A nanobody against acyl-[acyl-carrier-protein]--UDP-N-acetylglucosamine O-acyltransferase from Spiribacter

Target sequence: MSTQIHPTAIVDASARLGTGVSIGPFAVIGPAVDIGDGCDIGAHAVLEGPLSLGAGNQVGPHVVLGRAPQDLSYNGEPTRLEIGANNTFREFFTAHRASTKEDGVTRIGSRNLLMAYCHVGHDCQLGNDIVIANATQLGGHIHVADQVFIAGLVGMHQFIRIGRLAMLGGGAMVPQDVAPFCTVAGDRASLRGMNSRGMQRAGLDSAARRAVRRAHDQFFRAGLPAQDALAAIEADTALQTPEVADFVSFIRGSQRGIVR

Starting nanobody, numbered sequentially rather than by an antibody scheme: QVQLQESGGGLVQAGGSLRLSCAASRSDLLIVEMNWYRQPPGMQRELVATIARFGIINYADSVKGRFTISRDRARNTVYLQMNSLKPEDTGVYYCNADAIDFWSYDEYSYWGQGTQVTVSS

Here is the predicted structure of the unmutated complex.
């Protein structure tokens, strides 16, 4: 399959393009940009290196990838944006390359749907199979695990972590970590329950879902201090599943506290 | 709202094959799972196959190895390839979709009108 570049696009000579790439009108591809096979780059997109974009990505019109962080300490360092495969970036989406404050790489995994007017801040680490709906804004250094659903107009404070299979309701303002499997909503965000249907669709069987529910209830509803709740969960041999281990480990690692 | 349109049903001899299609209308909802159900004559509707957005697939025990569910994401269409058909596969086959509102966390379930599959001996 041949790569097709619209005559009005500006593609730096050092950019590396795979096979079957399509580059639309007035797109700008800067130096140190690698684009994998079968990517579709929309009209007026701006891709600024250092940037790697894996195979099969659909980049909408007016998408901007790889621009400098908004962190005022950034001074032109050649930090990176790395993007996996088969993502969809809708029009006016933006993602920034990293600062030097961590490992120098902003990461977006694979099979994500990142909708119009969203922003992924510098140093963010996004996993796979994520949906982020219109106009949601991520501050810097945010970690989003796999299979998270984030509805529209959500604001996320820098340095928070969002656990696997979490669900964030539209319009939420999220100042703290969201534990795996939880549904949160509101401003300020508060716990609304578990993402039970999402867990089922993700292939957790009834035993796994029951164990997570019991751990969730022990941590959030039993009225114990956090450390006592975690210890009780860890002591219950019936709850020792990989999913409960993920839940406990996530909470124990929290630096900003957990949305409740 | 999501509207679902099934096609591909019909009369087939035992051992034969059919391919069902279900096209979903585009909407402001994210479809997170597509399912096939069937209702045999005089019986309750039963799940046949599921395909989740992230690709996890499940089959009823009675159809494993004979039926294959697949999806065309670009066309919002799911397929059910039915091979080695048996008379007990006879029934009305329904397409079902679960969807989430992009602006909330509310989930909705939608059903098609159904398509008849008749397997003769």
């Amino acid at each position: 399959m041949s790569t097709q570049i619209h005559p009005t696009a500006i593609v730096d000579a050092s950019a590396r393009l795979g096979t079957g790439v399509s580059i639309g009108p007035f797109a700008v591809i800067g130096p140190a940009v690698d684009i994998g096979d079968g990517c579709d780059i929309g009209a007026h997109a701006v891709l600024e290196g250092p940037l790697s974009l894996g195979a099969g990505n659909q980049v909408g019109p007016h998408v901007v990838l790889g621009r400098a962080p908004q962190d005022l300490s950034y001074n032109g360092e050649p930090t990176r944006l790395e993007i996996g495969a088969n993502n969809t970036f809708r029009e006016f989406f933006t993602a920034h390359r990293a600062s030097t404050k961590e490992d120098g790489v902003t990461r977006i995994g694979s099979r994500n749907l990142l909708m119009a007017y969203c922003h992924v801040g510098h140093d963010c680490q996004l996993g796979n199979d994520i949906v982020i709906a219109n106009a949601t804004q991520l501050g810097g250094h945010i970690h989003v695990a796999d299979q998270v659903f984030i509805a529209g107009l959500v604001g996320m404070h820098q340095f928070i972590r969002i656990g696997r299979l979490a669900m964030l309701g539209g319009g939420a303002m999220v100042p703290q970590d969201v534990a795996p499997f939880c549904t949160v909503a509101g401003d300020r965000a508060s716990l609304r329950g578990m993402n039970s249907r999402g867990m089922q669709r993700a292939g957790l069987d009834s035993a796994a879902r029951r164990a997570v529910r019991r751990a969730h209830d022990q941590f959030f509803r039993a009225g114990l201090p956090a450390q006592d709740a975690l210890a009780a969960i860890e002591a219950d041999t019936a709850l020792q599943t990989p999913e409960v281990a993920d839940f406990v480990s996530f909470i124990r690692g929290s630096q900003r506290g957990i949305v409740r | 709202q999501v509207q679902l349109q099934e096609s591909g049903g019909g009369l087939v001899q035992a051992g034969g094959s059919l391919r069902l299609s279900c096209a979903a209308s585009r909407s402001d909802l994210l479809i997170v799972e597509m399912n096939w159900y069937r209702q045999p004559p005089g019986m309750q509707r039963e799940l046949v196959a599921t395909i989740a957005r992230f690709g996890i697939i499940n089959y009823a025990d009675s159809v494993k190895g004979r039926f294959t569910i697949s999806r065309d994401r670009a066309r919002n269409t799911v397929y059910l390839q039915m091979n080695s058909l048996k008379p007990e596969d006879t029934g009305v086959y329904y397409c079902n979709a679960d969807a989430i509102d992009f602006w909330s966390y509310d989930e909705y379930s939608y059903w098609g009108q159904g398509t008849q599959v008749t397997v003769s001996s």

All structures and binding outcomes here are computed predictions, with no measurements behind them.

The first trial mutates the binder with V32→L, I56→V, F102→I and Y105→L. Predicted engagement of the target intensifies. In CDR3, L105 gives up the tyrosine's contacts with target T183 and A185, keeps M167, and gains F149, A151, L168 and G169. I102 adds target F149 while preserving a backbone hydrogen bond to G152. L32 and V56 keep their target partners, R201 and A202. Aliphatic side chains may fit better around F149, though no mutation can be credited alone. This variant becomes the parent, the best design so far, on which the next trial builds.

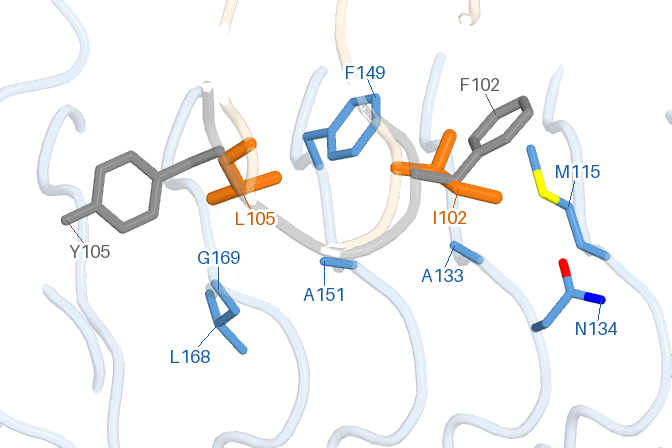
Y105→L and F102→I near target M115, A133, F149 and G169, with old side chains gray, new ones orange and target residues blue. The close-ups each come from a single predicted structure, whose polar contacts are dashed; the text goes by what most predictions agree on, which may be fewer bonds.

The second trial combines L32→N in CDR1 with F54→Y in CDR2. The complex is likely looser than with the parent. Y54 extends beyond target D129 to Q147, R201 and A202, hydrogen bonding to the A202 backbone, while N32 still lies against R201. The added contacts do not explain the decline, but asparagine may be a poorer partner than leucine for the arginine's hydrocarbon stem. Neither mutation is kept.

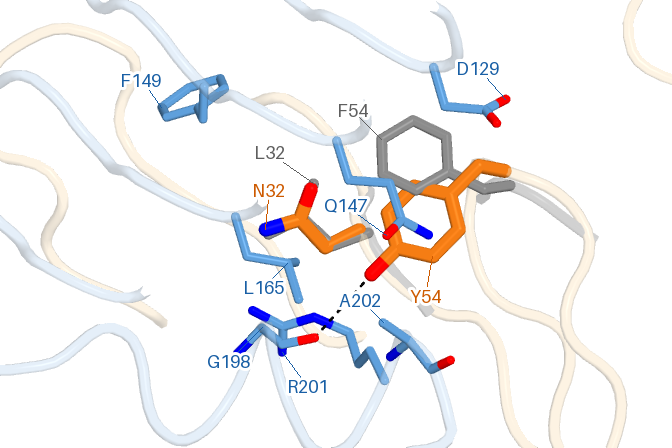
F54→Y and L32→N near target D129, Q147, R201 and A202.

The third trial introduces I100→R in CDR3. Carrying it, the binder is expected to attach more firmly. Arginine retains the isoleucine's contact with target F149 and also reaches M167, although its charge sits near target R201. Binder D98 gains a salt bridge to R201, while L105 and E107 shed some packing. The longer reach and new ion pair plausibly outweigh the repulsion, and R100 joins the parent.

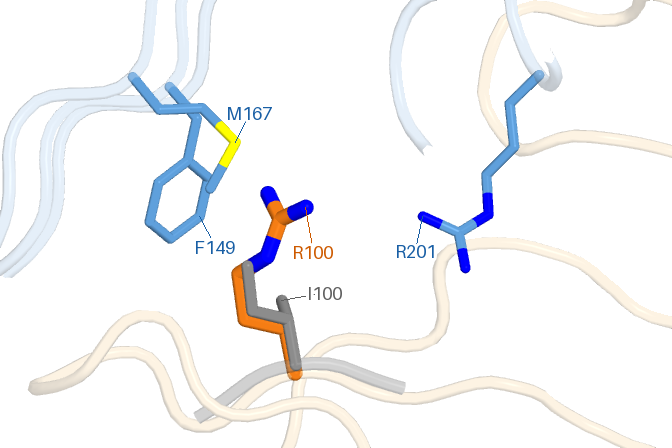
I100→R beside target F149, M167 and R201.

The fourth trial makes D98→N, W103→F, L105→F and E107→Q. Computationally, this binder compares very unfavorably with the parent. Neutral amides replace the acids that paired with target R197 and R201: N98 only grazes R201, and Q107 offers it a hydrogen bond. F103 loses target N134, and F105 moves off F149 toward T183, V184 and A185. Removing both charges is a likely cost, but cannot be separated from the altered packing. The parent stands.

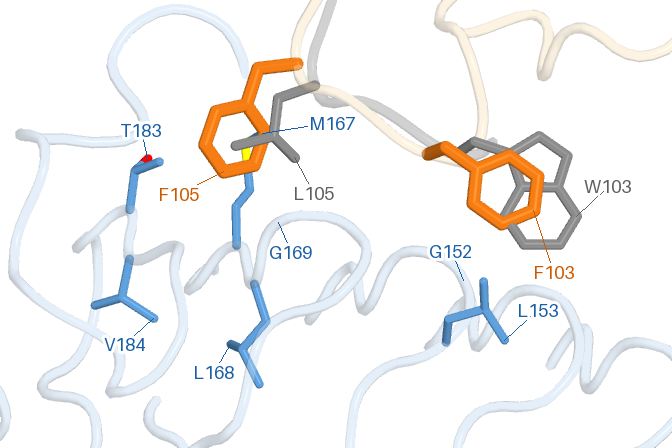
L105→F and W103→F near target G152, L153, M167 and T183.

The fifth trial brings together L32→F, E33→D, F54→L and E107→Q. Predicted engagement wanes sharply, and the variant cannot be placed on the target with confidence. In the parent, binder L32, E33 and E107 all meet target R201, while F54 rests on D129 and Q147. Disturbing so much around one arginine may be responsible, but the new contacts are unknown. The set is dropped.

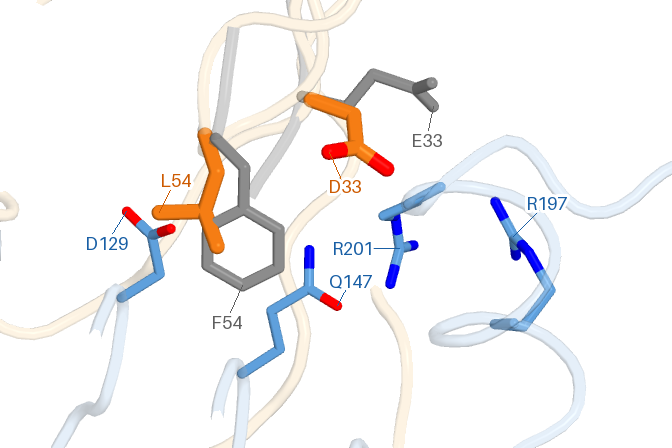
F54→L and E33→D laid onto the parent's pose, near target D129, Q147, R197 and R201.

The sixth trial lengthens a binder acid with D98→E. The complex is likely about as tight as with the parent. Aspartate forms salt bridges with target R197 and R201, whereas glutamate merely brushes R201. These particular bridges therefore appear dispensable, at least while a negative charge remains nearby. The parent keeps D98.

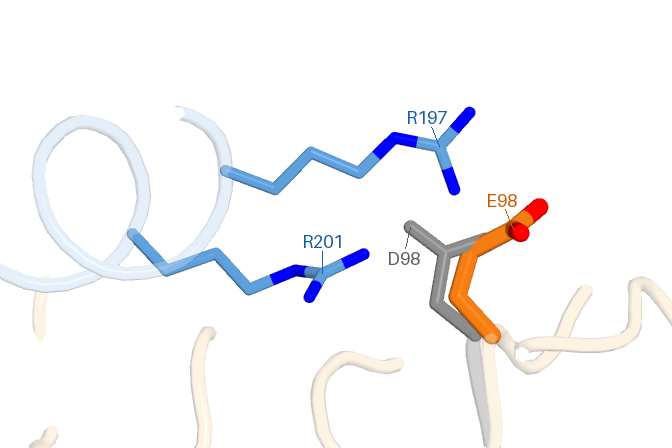
D98→E beside target R197 and R201.

The seventh trial applies L32→F, V56→I, R100→H and I102→S. Carrying these, the binder is predicted to attach far less firmly. S102 preserves the backbone bond to target G152 but no longer covers M115 and A133. H100 loses target M167, I56 loses G203, and binder W103 slips from N134. F32 adds target V131 and F149, evidently without compensating. Uncovering the nonpolar patch beneath position 102 is one plausible cause, and all four are discarded.

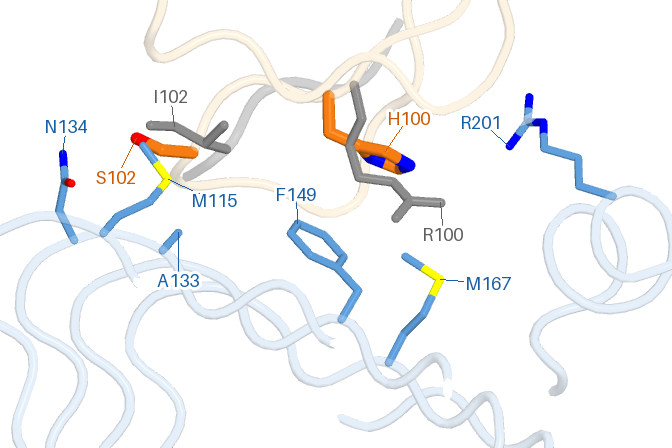
I102→S and R100→H near target M115, A133, F149 and M167.

The eighth trial pairs L32→V with W103→G. In the computation, the variant binds unfavorably compared with the parent. Tryptophan lies across target N134, G152 and L153, while glycine makes only glancing contact with A151, G152 and G170. The shorter V32 likewise scarcely reaches target R201. Both mutations remove contact surface, so either could account for the loss, and neither is retained.

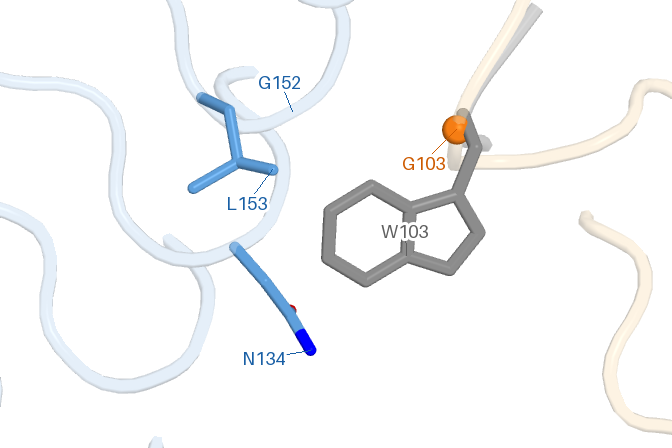
W103→G beside target N134, G152 and L153.

The ninth trial exchanges isomers with I102→L. Predicted engagement persists essentially unchanged. Like isoleucine, leucine covers target M115 and A133 and bonds through its backbone to G152, and it also touches F149. The site seems to accept either branching pattern in a nonpolar side chain of this size. I102 stays.

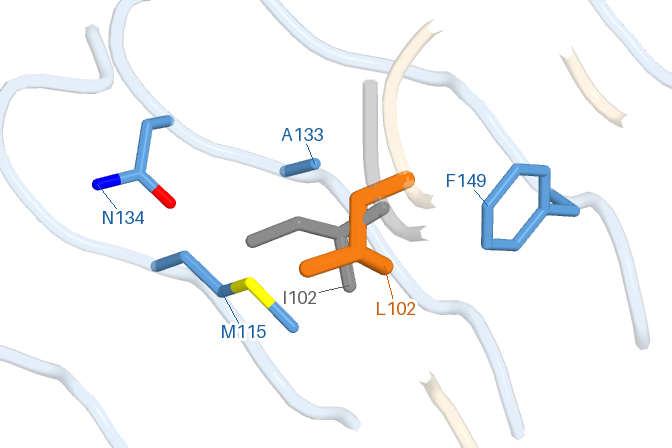
I102→L beside target M115, A133 and F149.

The tenth trial combines R100→H and W103→Y. The resulting complex is likely looser than the parent's. H100 still touches target F149 and M167, without placing a full positive charge near R201. Y103 keeps the tryptophan's target partners and adds a hydrogen bond to N134. These contacts give no clear reason for the decline, although both new side chains are smaller. The parent is unchanged.

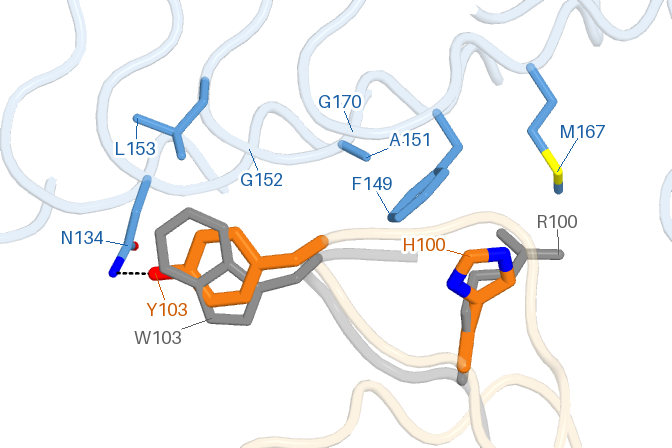
W103→Y and R100→H near target N134, F149, L153 and M167.

The eleventh trial places R53→F in CDR2. With it, the binder is expected to attach less firmly. Arginine lies at the fringe of target L113 and V131, and phenylalanine settles against both. That looks like a good hydrophobic match, so the contacts leave the result unexplained. R53 is retained.

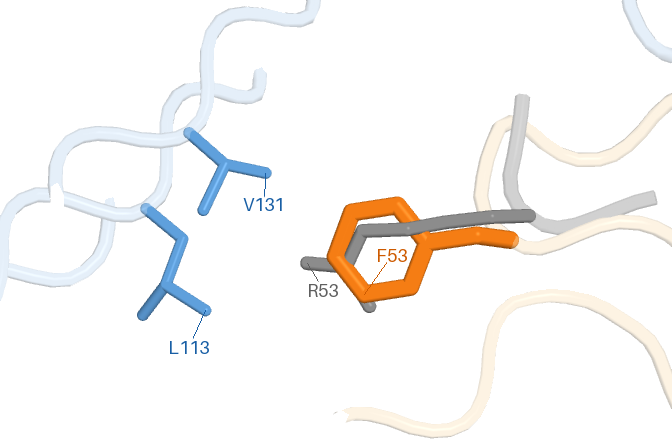
R53→F beside target L113 and V131.

The twelfth trial makes L30→M, E33→R, I102→F and E107→H. Computationally, this binder fares far worse than the parent, and no reliable binding arrangement emerges. In the parent, L30 covers target V131 and F149, and I102 covers M115 and A133. The starting design accommodates F102, so suspicion falls more on replacing the acids beside target R201, one with a positive charge. None of the mutations is kept.

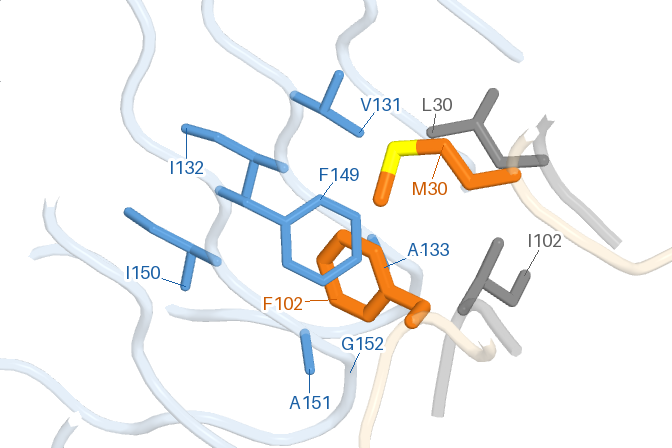
I102→F and L30→M laid onto the parent's pose, near target V131, A133, F149 and G152.

The thirteenth trial introduces L30→G, L32→R, D98→I and E107→L. Predicted engagement falls steeply, and the binder's position is again uncertain. Glycine removes the side chain that covers target V131 and F149. The other mutations eliminate the acids paired with target R197 and R201 and put an arginine where leucine meets R201. Lost packing and charge repulsion could both contribute, and the parent remains.

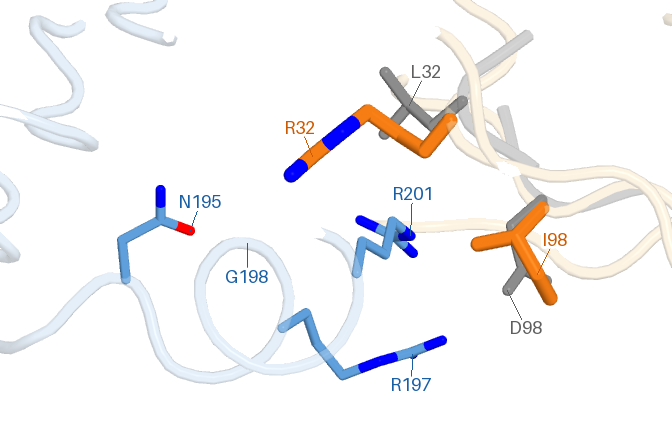
L32→R and D98→I laid onto the parent's pose, near target R197, G198 and R201.

The fourteenth trial makes E33→T in CDR1. The complex is likely looser than with the parent. Threonine still touches target R201 but lacks the glutamate's charge, and binder D98 loses its salt bridges to R197 and R201. Since D98→E gives up those bridges at no evident cost, the missing charge or reach at position 33 is the likelier explanation. E33 stays.

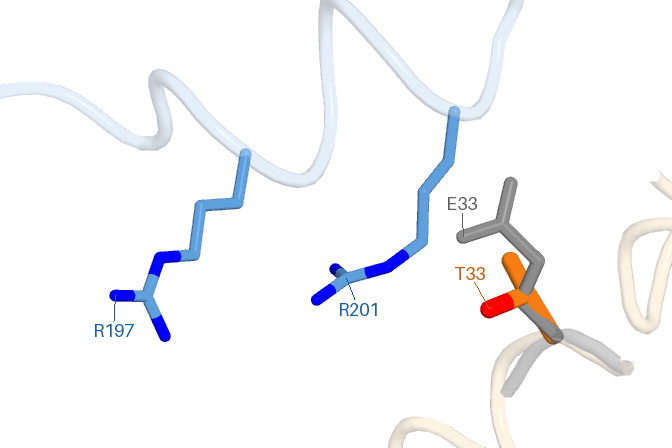
E33→T beside target R197 and R201.

The fifteenth trial pairs M34→R with F54→W. Carrying both, the binder is predicted to attach more firmly. W54 keeps the phenylalanine's contacts with target D129 and Q147, extends to L165, R201 and A202, and hydrogen bonds to the D129 backbone. The indole supplies both a broad face and an NH donor. Binder residue 34 has no lasting target contact before or after, which points to W54, although an indirect effect of R34 cannot be excluded. Both are kept.

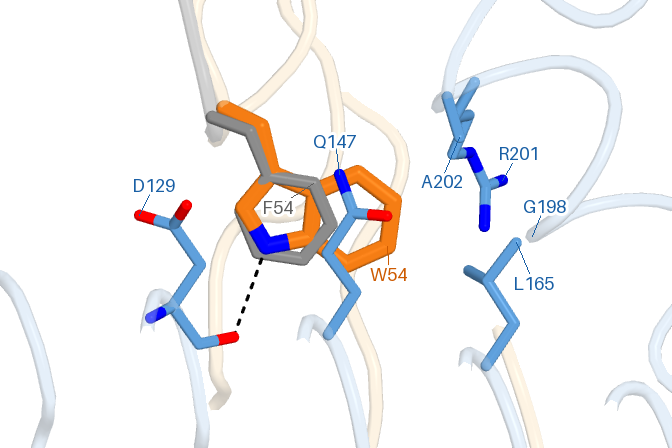
F54→W beside target D129, Q147, L165, R201 and A202.

This last variant is the best overall, with a confidently modelled interface and far better predicted binding than the start. It carries V32→L, M34→R, F54→W, I56→V, I100→R, F102→I and Y105→L.

Final sequence: QVQLQESGGGLVQAGGSLRLSCAASRSDLLILERNWYRQPPGMQRELVATIARWGVINYADSVKGRFTISRDRARNTVYLQMNSLKPEDTGVYYCNADARDIWSLDEYSYWGQGTQVTVSS

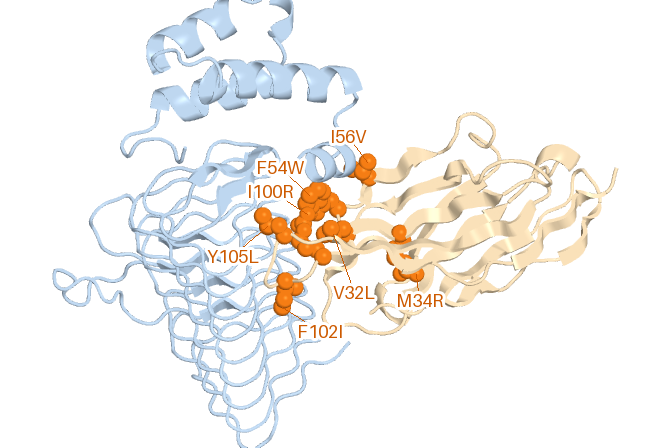
The final complex, with the target pale blue, the binder pale orange and side chains that differ from the start as orange spheres.

The predictions favor a binder that covers the target's nonpolar surface around M115, V131, A133, F149 and M167. Leucine serves at binder positions 30 and 105, isoleucine or leucine at 102, and arginine is preferred to isoleucine at 100. The backbones of binder residues 102 and 103 bond to target G152 and G170. Tryptophan is favored at 103, over target N134 and L153, and at 54, between D129 and A202, although neither position is tested alone.

Target R197 and R201 appear to call for acids at binder positions 33, 98 and 107, with either aspartate or glutamate at 98. Binder L32 lies against R201, and V56 against neighboring A202 and G203. The predictions disfavor threonine at 33, phenylalanine at 53, and combinations that remove several acids or shrink the side chains at 102 or 103. An added contact or hydrogen bond does not by itself ensure better predicted binding.